Designing a minibinder for an E2 ubiquitin-conjugating enzyme

The target is a eukaryotic E2 ubiquitin-conjugating enzyme, which carries activated ubiquitin for transfer to other proteins. The site spans its first helix, the neighbouring β-sheet and loops, and its C-terminal end.

Target sequence: MSTPARKRLMRDFKRLQQDPPAGISGAPHENNIMLWNAVIFGPDDTPWDGGTFKLTLQFTEDYPNKPPSVRFVSRMFHPNIYADGSICLDILQNQWSPIYDVAAILTSIQSLLCDPNPNSPANSEAARLFSENKREYNRKVREIVEQSWTAD

The starting design is a helical minibinder of 93 residues: DEEKEEIKELFKETFKEIAKEDPEVAKILVELLKEGKDYWKEIRKKFKEILKSKNEKIRNKTLYRKIEQIIVFGGAFSDEGYKEIIKRLEKLL

A model of the two together, with the target as the first chain:
Amino acid sequence: MSTPARKRLMRDFKRLQQDPPAGISGAPHENNIMLWNAVIFGPDDTPWDGGTFKLTLQFTEDYPNKPPSVRFVSRMFHPNIYADGSICLDILQNQWSPIYDVAAILTSIQSLLCDPNPNSPANSEAARLFSENKREYNRKVREIVEQSWTAD
Amino acid sequence: DEEKEEIKELFKETFKEIAKEDPEVAKILVELLKEGKDYWKEIRKKFKEILKSKNEKIRNKTLYRKIEQIIVFGGAFSDEGYKEIIKRLEKLL
């Protein structure tokens, strides 16, 4: 039986298939529309360039009134991404709006990669390097990019 | 099951748009997808190389993004689902 959340997720998938944002891919699991795999490609002309970062999104029947739980599967090194892959991003927390769809969620996360929020550190070493030693920060990001090519 | 079929139908609709826009590109895409759902990174790389070597008019970034969706998210299917969807895509050629 289709629920409002499931109908909304099908519409989100249709929109994502028909008009995908640059560097964003996402689809539900064949047998579970409430669980999605996604990929965010690192933007050109940034240290993230060439990166292939996998995420999962776990929705509930309260979607779109509540956000999904979003987690990187790929190993990340970023001021606002925790070691377990969870993401410190306001639209996934207290600034969620039902108007955001899957494309908007993924686009916002892609933007966060290149524009960290210094006021909400989830990784203190990444936050410190970002602010105090950008050259070393970028070097570690490039290591993460290379790891994304072979990691699950 | 109805959601499972609808997901497959939306995947097919995206491919139909690719095939309508550029039938040669669609044929290349299907052949590459036969390598397997776990090979999407290699498939994506080969596809990009083929587009460069052909120097084709298909520089439309919207179409390229749709092609990337097809390549990357074949992995959302089970092994059986992937084989089935490839057969359906071949019928659309």
């Amino acid at each position: 039986m289709s629920t409002p959340a499931r109908k909304r997720l099908m519409r989100d998938f249709k929109r994502l298939q028909q008009d995908p944002p640059a560097g964003i891919s996402g689809a539900p699991h064949e047998n579970n529309i409430m669980l999605w795999n996604a990929v965010i490609f690192g933007p050109d002309d940034t240290p993230w360039d060439g990166g292939t970062f996998k995420l999962t999104l776990q929705f509930t029947e309260d979607y779109p009134n509540k956000p999904p739980s979003v987690r990187f599967v790929s190993r990340m090194f970023h001021p606002n991404i925790y070691a377990d892959g969870s993401i410190c991003l306001d639209i996934l927390q207290n600034q969620w709006s039902p108007i955001y769809d899957v494309a908007a969620i993924l686009t916002s996360i892609q933007s966060l990669l290149c524009d960290p929020n210094p006021n909400s550190p989830a990784n203190s070493e990444a936050a410190r390097l970002f602010s105090e030693n950008k050259r070393e920060y970028n070097r570690k990001v490039r290591e993460i990019v290379e790891q994304s090519w072979t990691a699950d | 099951d109805e959601e499972k079929e609808e997901i497959k139908e939306l995947f097919k609709e995206t491919f139909k748009e690719i095939a309508k826009e550029d039938p040669e590109v669609a044929k290349i895409l299907v052949e590459l997808l036969k390598e397997g759902k776990d090979y999407w990174k290699e498939i994506r790389k080969k596809f990009k190389e083929i587009l460069k070597s052909k120097n084709e008019k298909i520089r439309n970034k919207t179409l390229y993004r749709k092609i990337e969706q097809i390549i990357v998210f074949g992995g959302a299917f089970s092994d059986e689902g992937y084989k089935e969807i490839i057969k359906r895509l071949e019928k659309l050629l």

Every statement about binding is a prediction from a modelled interface, so structures and outcomes are computed, not measured. Each variant edits the current lead, the best binder so far, and is compared with it.

1. Ser78Lys replaces a binder loop serine that hydrogen-bonds to target Glu30 through both backbone and side chain. Predicted binding is weaker, and the edit is dropped. Lys78 finds no lasting partner, and binder Ala76 loses its backbone hydrogen bond to Glu30. A small hydroxyl that fits the local geometry seems more useful here than a long side chain of complementary charge.

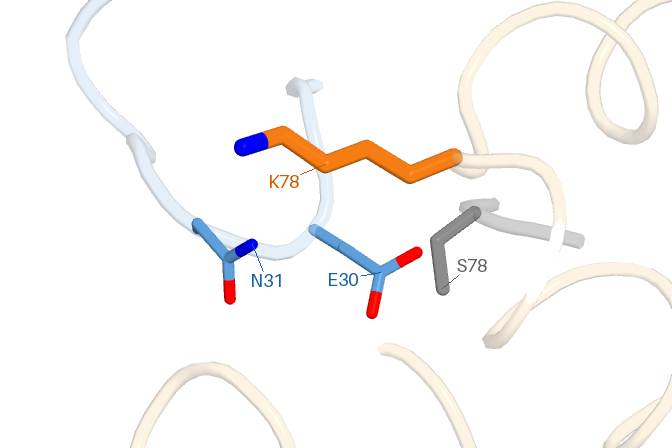
Ser78Lys near target Glu30 and Asn31, with the old side chain gray, the new one orange and target residues blue. Throughout, dashed lines are the polar contacts of just the one model drawn; a bond that most other predictions lack is treated as absent in the text.

2. Arg44His + Glu68Arg changes a helix 3 arginine resting on target Phe41 and a helix 4 glutamate that grazes target Ser25 and Phe41. Predicted binding is about the same, so the current lead stays. His44 and Arg68 both lie against Phe41, suggesting that this ring accepts different partners.

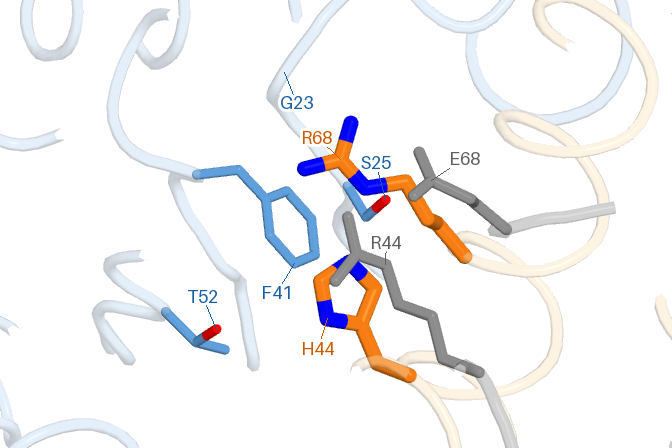
Arg44His + Glu68Arg with target Gly23, Ser25, Phe41 and Thr52.

3. Lys41Ser + Thr62Met replaces a helix 3 lysine that touches target Thr52 and hydrogen-bonds to the backbone of target Ser148, along with a helix 4 threonine lacking steady contact. There is no clear change in predicted binding, and neither edit is kept. Ser41 retains only the Thr52 contact, while Met62 meets target Pro20 and binder Arg65 bonds to that proline's backbone. Gains and losses may cancel.

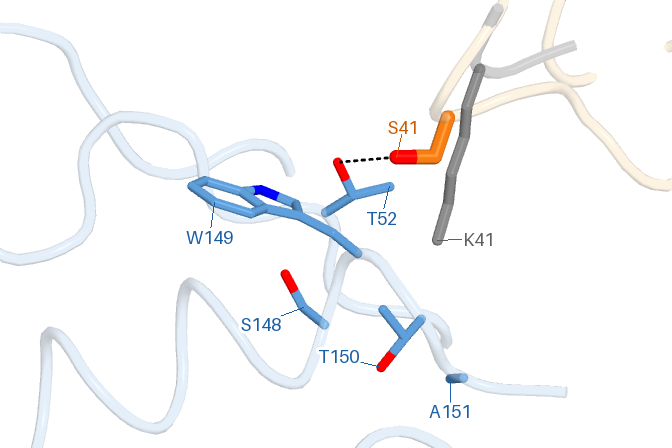
Lys41Ser with target Thr52, Ser148 and Trp149.

4. Phe77His + Ser78Asn alters adjacent loop residues, of which the phenylalanine leans on target Glu30 and the serine hydrogen-bonds to it. Predicted binding is far weaker, and the pair is discarded. The binder cannot be placed reliably on the target, so its new contacts are unknown. The loop appears sensitive, although neither edit can be blamed alone.

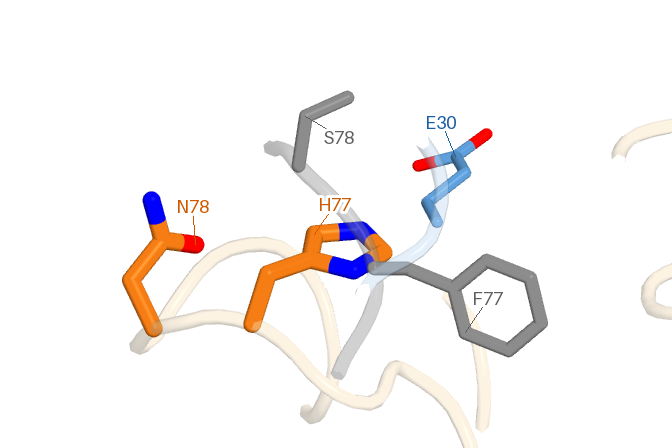
Phe77His + Ser78Asn beside target Glu30.

5. Ala76Ser adds a hydroxyl at the end of helix 4, where the alanine shares a backbone-to-backbone hydrogen bond with target Glu30. Predicted binding is stronger, and this variant becomes the current lead. Ser76 keeps that bond, while binder Lys41 loses touch with target Thr52. A small polar group may suit the surroundings near target Asn37, but the contacts do not explain the gain.

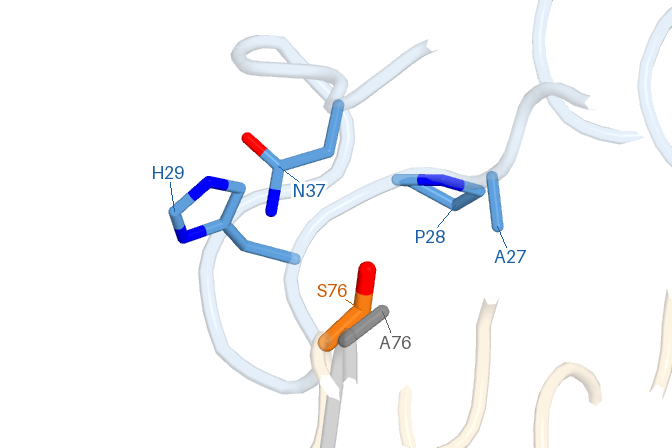
Ala76Ser among target Ala27, Pro28, His29 and Asn37.

6. Glu68Arg, now alone, reverses the charge of a residue that sits against target Phe41 in the current lead. The result is weaker predicted binding, so the glutamate stays. Arg68 still touches Phe41. Binder Lys41 trades its bond to target Ser148 for contact with target Trp149, and binder Ser76 gains a hydrogen bond to target Asn37. These mixed shifts offer no clear cause.

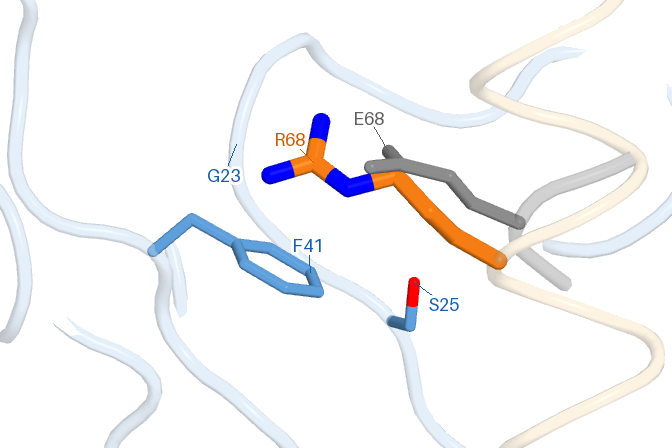
Glu68Arg with target Gly23, Ser25 and Phe41.

7. Tyr39Lys + Phe73Thr changes a loop tyrosine with no stable target contact and a helix 4 phenylalanine covering target Ser25, Gly26, Ala27, Asn37 and Ala38. Predicted binding is far stronger, and both edits enter the current lead. Lys39 remains unengaged, and Thr73 covers only Ser25 through Ala27. Binder Trp40 and Val72 now reach target Phe41 and binder Gln69 meets target Gln17, although binder Lys4 loses its salt bridge to target Glu30. Removing a bulky ring may let its neighbours settle against the sheet, but the two edits are not tested separately.

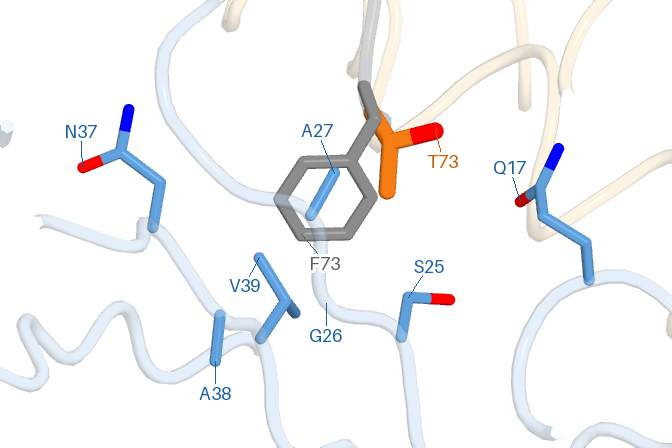
Phe73Thr with target Gln17, Ser25, Gly26, Ala27 and Asn37.

8. Lys4His + Gly81Lys edits a helix 1 lysine that touches target Glu30 and hydrogen-bonds to target Asn31, plus a helix 5 glycine that only brushes Glu30. Much weaker predicted binding rules the pair out. His4 touches Glu30 and bonds to its backbone instead of Asn31, and Lys81 forms a salt bridge with Glu30. Meanwhile binder Lys8 loses its own bridge to Glu30, and binder Thr73 leaves target Ser25 and Gly26. The new charge pair may come at the expense of the wider fit.

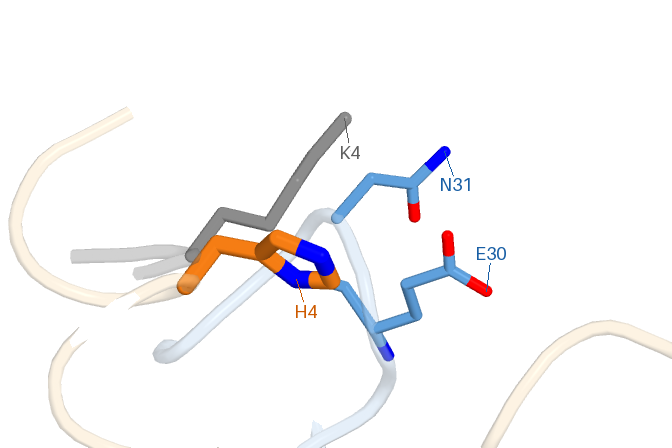
Lys4His beside target Glu30 and Asn31.

9. Ile7Leu reshapes a helix 1 side chain nestled among target Met10, Phe13 and Pro28. Predicted binding is essentially unchanged, and isoleucine stays. Leucine touches the same residues, so this hydrophobic patch seems to tolerate either branching pattern.

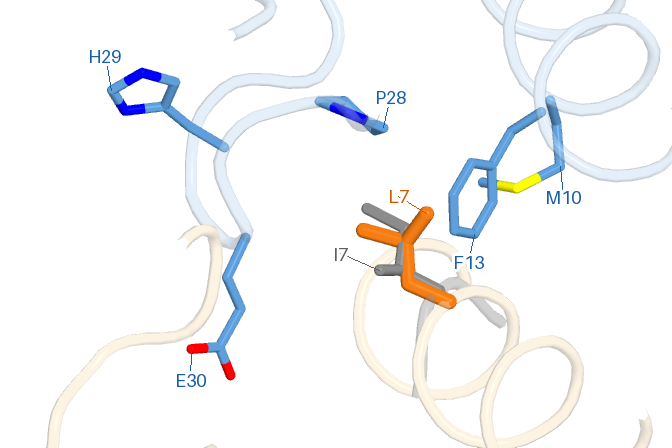
Ile7Leu with target Met10, Phe13 and Pro28.

10. Lys4Arg + Ser76Asn replaces the lysine contacting target Glu30 and Asn31 and the serine whose backbone bonds to Glu30. Predicted binding holds level, and neither edit is adopted. Arg4 preserves the lysine's contacts. Asn76 keeps the backbone bond, touches target Pro28, and hydrogen-bonds to target Asn37 and the Ala27 backbone. Added polar bonds may only repay the cost of displacing water.

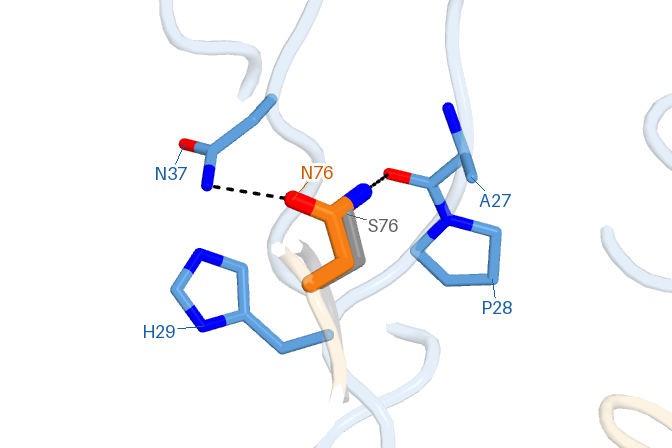
Ser76Asn among target Ala27, Pro28, His29 and Asn37.

11. Arg44Ile + Glu68Arg changes two binder residues that rest on target Phe41. With stronger predicted binding, this variant becomes the current lead. Both new side chains still contact the ring. Binder Trp40 shifts from Phe41 to target Lys54, binder Gln69 leaves target Ser25 for Leu16, and binder Thr14 bonds to the backbone of target Gln17. Because Glu68Arg alone was unfavourable in an earlier lead, its effect probably depends on context. Isoleucine may offer Phe41 a nonpolar surface while sparing Arg68 a nearby positive charge.

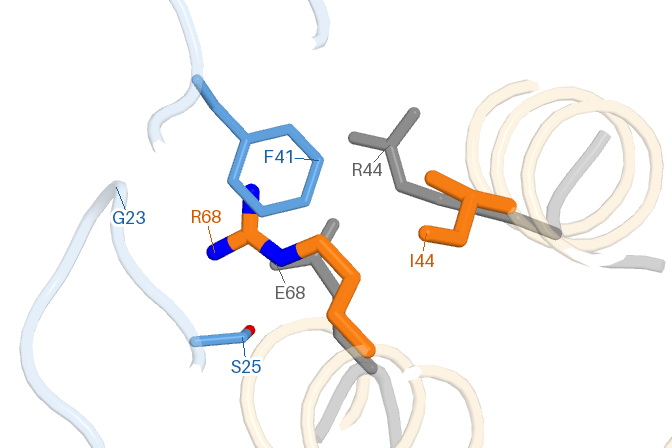
Arg44Ile + Glu68Arg with target Gly23, Ser25 and Phe41.

12. Glu3Asp + Phe77Ser shortens a helix 1 glutamate that touches target Met10 and forms a salt bridge with target Arg6, and removes the ring lying on target Glu30. Binding is predicted to be far weaker, and the current lead stands. Asp3 keeps the bridge and touches target Met10 and Ile33, but Ser77 scarcely reaches Glu30. Loss of the ring is a plausible cause, since variant 4 also removes it, though neither variant isolates that change.

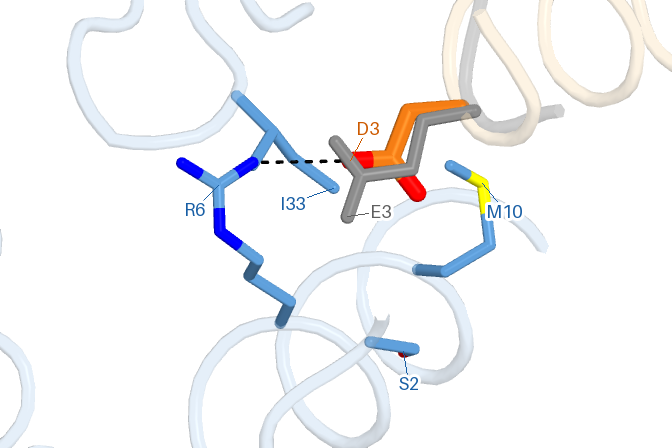
Glu3Asp with target Ser2, Arg6, Met10 and Ile33.

13. Gly81Thr adds a side chain where glycine only skims target Glu30. Predicted binding is much the same, so glycine remains. Thr81 touches and hydrogen-bonds to Glu30, whose salt bridge passes from binder Lys8 to binder Lys4. This glutamate already has several partners and may have little to gain from another.

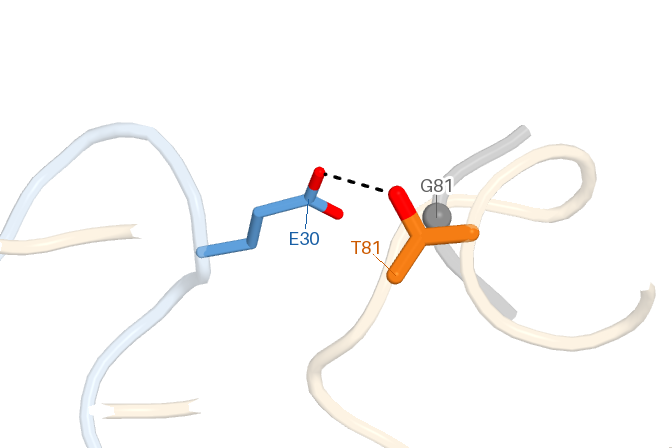
Gly81Thr beside target Glu30.

14. Ala19Val + Lys41Ser changes a helix 1 alanine without steady target contact and a lysine that now lies against target Thr52, Ser148 and Trp149. That lysine also bonds to the backbones of target Ser148 and Ala151 and forms a salt bridge with target Asp152. Predicted binding is weaker, and the edits are set aside. Ser41 makes only hydrogen bonds to Asp152. Lysine's reach and charge probably matter more here than in variant 3, where it was less engaged, although Val19 may contribute.

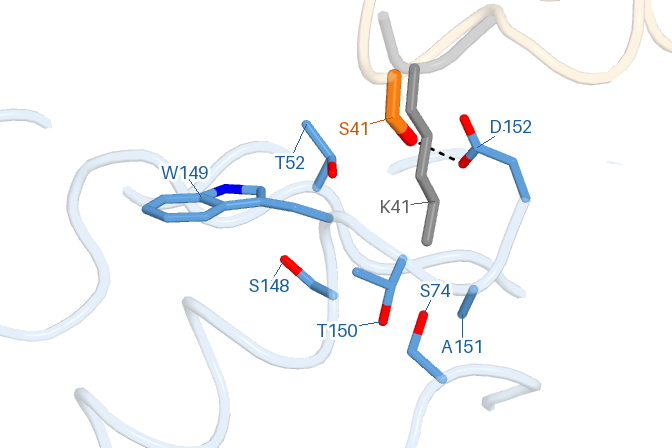
Lys41Ser with target Thr52, Ser148, Trp149, Ala151 and Asp152.

15. Ile7Met + Lys41Ser replaces that same lysine at the target's C-terminus, together with the isoleucine on target Met10, Phe13 and Pro28. Predicted binding is again weaker, and neither edit is kept. Met7 exchanges target Met10 for Glu30, while Ser41 makes only glancing contacts. The repeated decline points toward the missing lysine, though methionine may share responsibility.

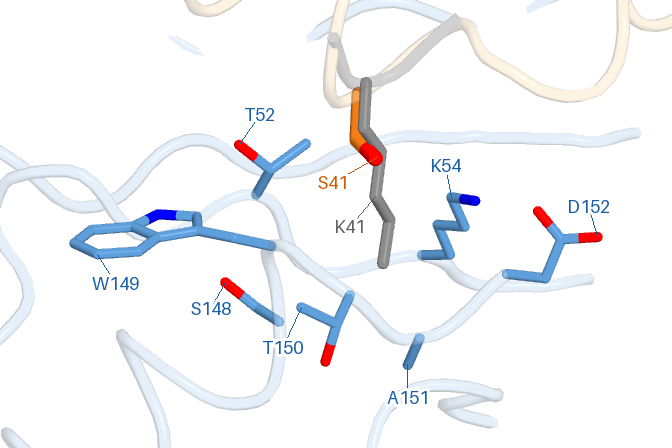
Lys41Ser with target Thr52, Lys54 and Ser148 through Asp152.

The best design is variant 11, which carries Tyr39Lys + Arg44Ile + Glu68Arg + Phe73Thr + Ala76Ser. Its predicted binding is far stronger than that of the starting design, and its interface is modelled with confidence.

Final sequence: DEEKEEIKELFKETFKEIAKEDPEVAKILVELLKEGKDKWKEIIKKFKEILKSKNEKIRNKTLYRKIRQIIVTGGSFSDEGYKEIIKRLEKLL

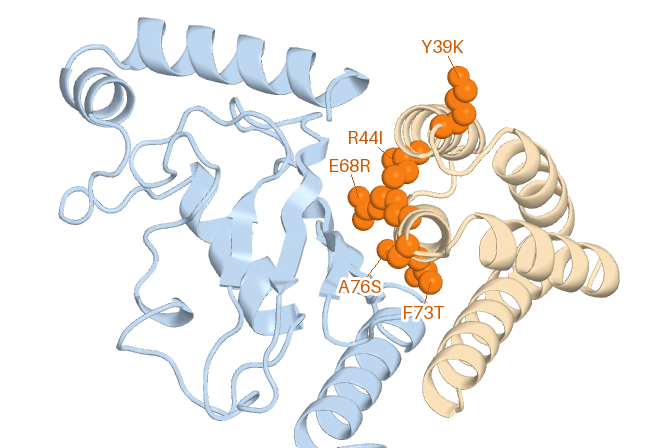
The final complex, with the target pale blue, the binder pale orange and side chains that differ from the start as orange spheres.

Along the target's first helix, the predictions favour a branched hydrophobic residue, isoleucine or leucine, at binder position 7 against target Met10 and Phe13. Around it, binder Glu3 pairs with target Arg6, binder Leu10 covers target Phe13, and binder Thr14 and Gln69 hydrogen-bond to target Gln17. Over the sheet, they favour compact Thr73, introduced together with Lys39, beside the nonpolar binder residues Trp40 and Val72. Binder Ile44 and Arg68 suit target Phe41 as a pair, and the long, positive Lys41 suits the target's acidic C-terminus.

Around target Glu30, the predictions favour lysine or arginine at binder position 4, a small polar residue at 76, phenylalanine at 77 and serine at 78. They argue against small or polar replacements for Phe77, larger side chains at 78, shortening a well-engaged Lys41, and adding lysines near Glu30 merely because the charges match.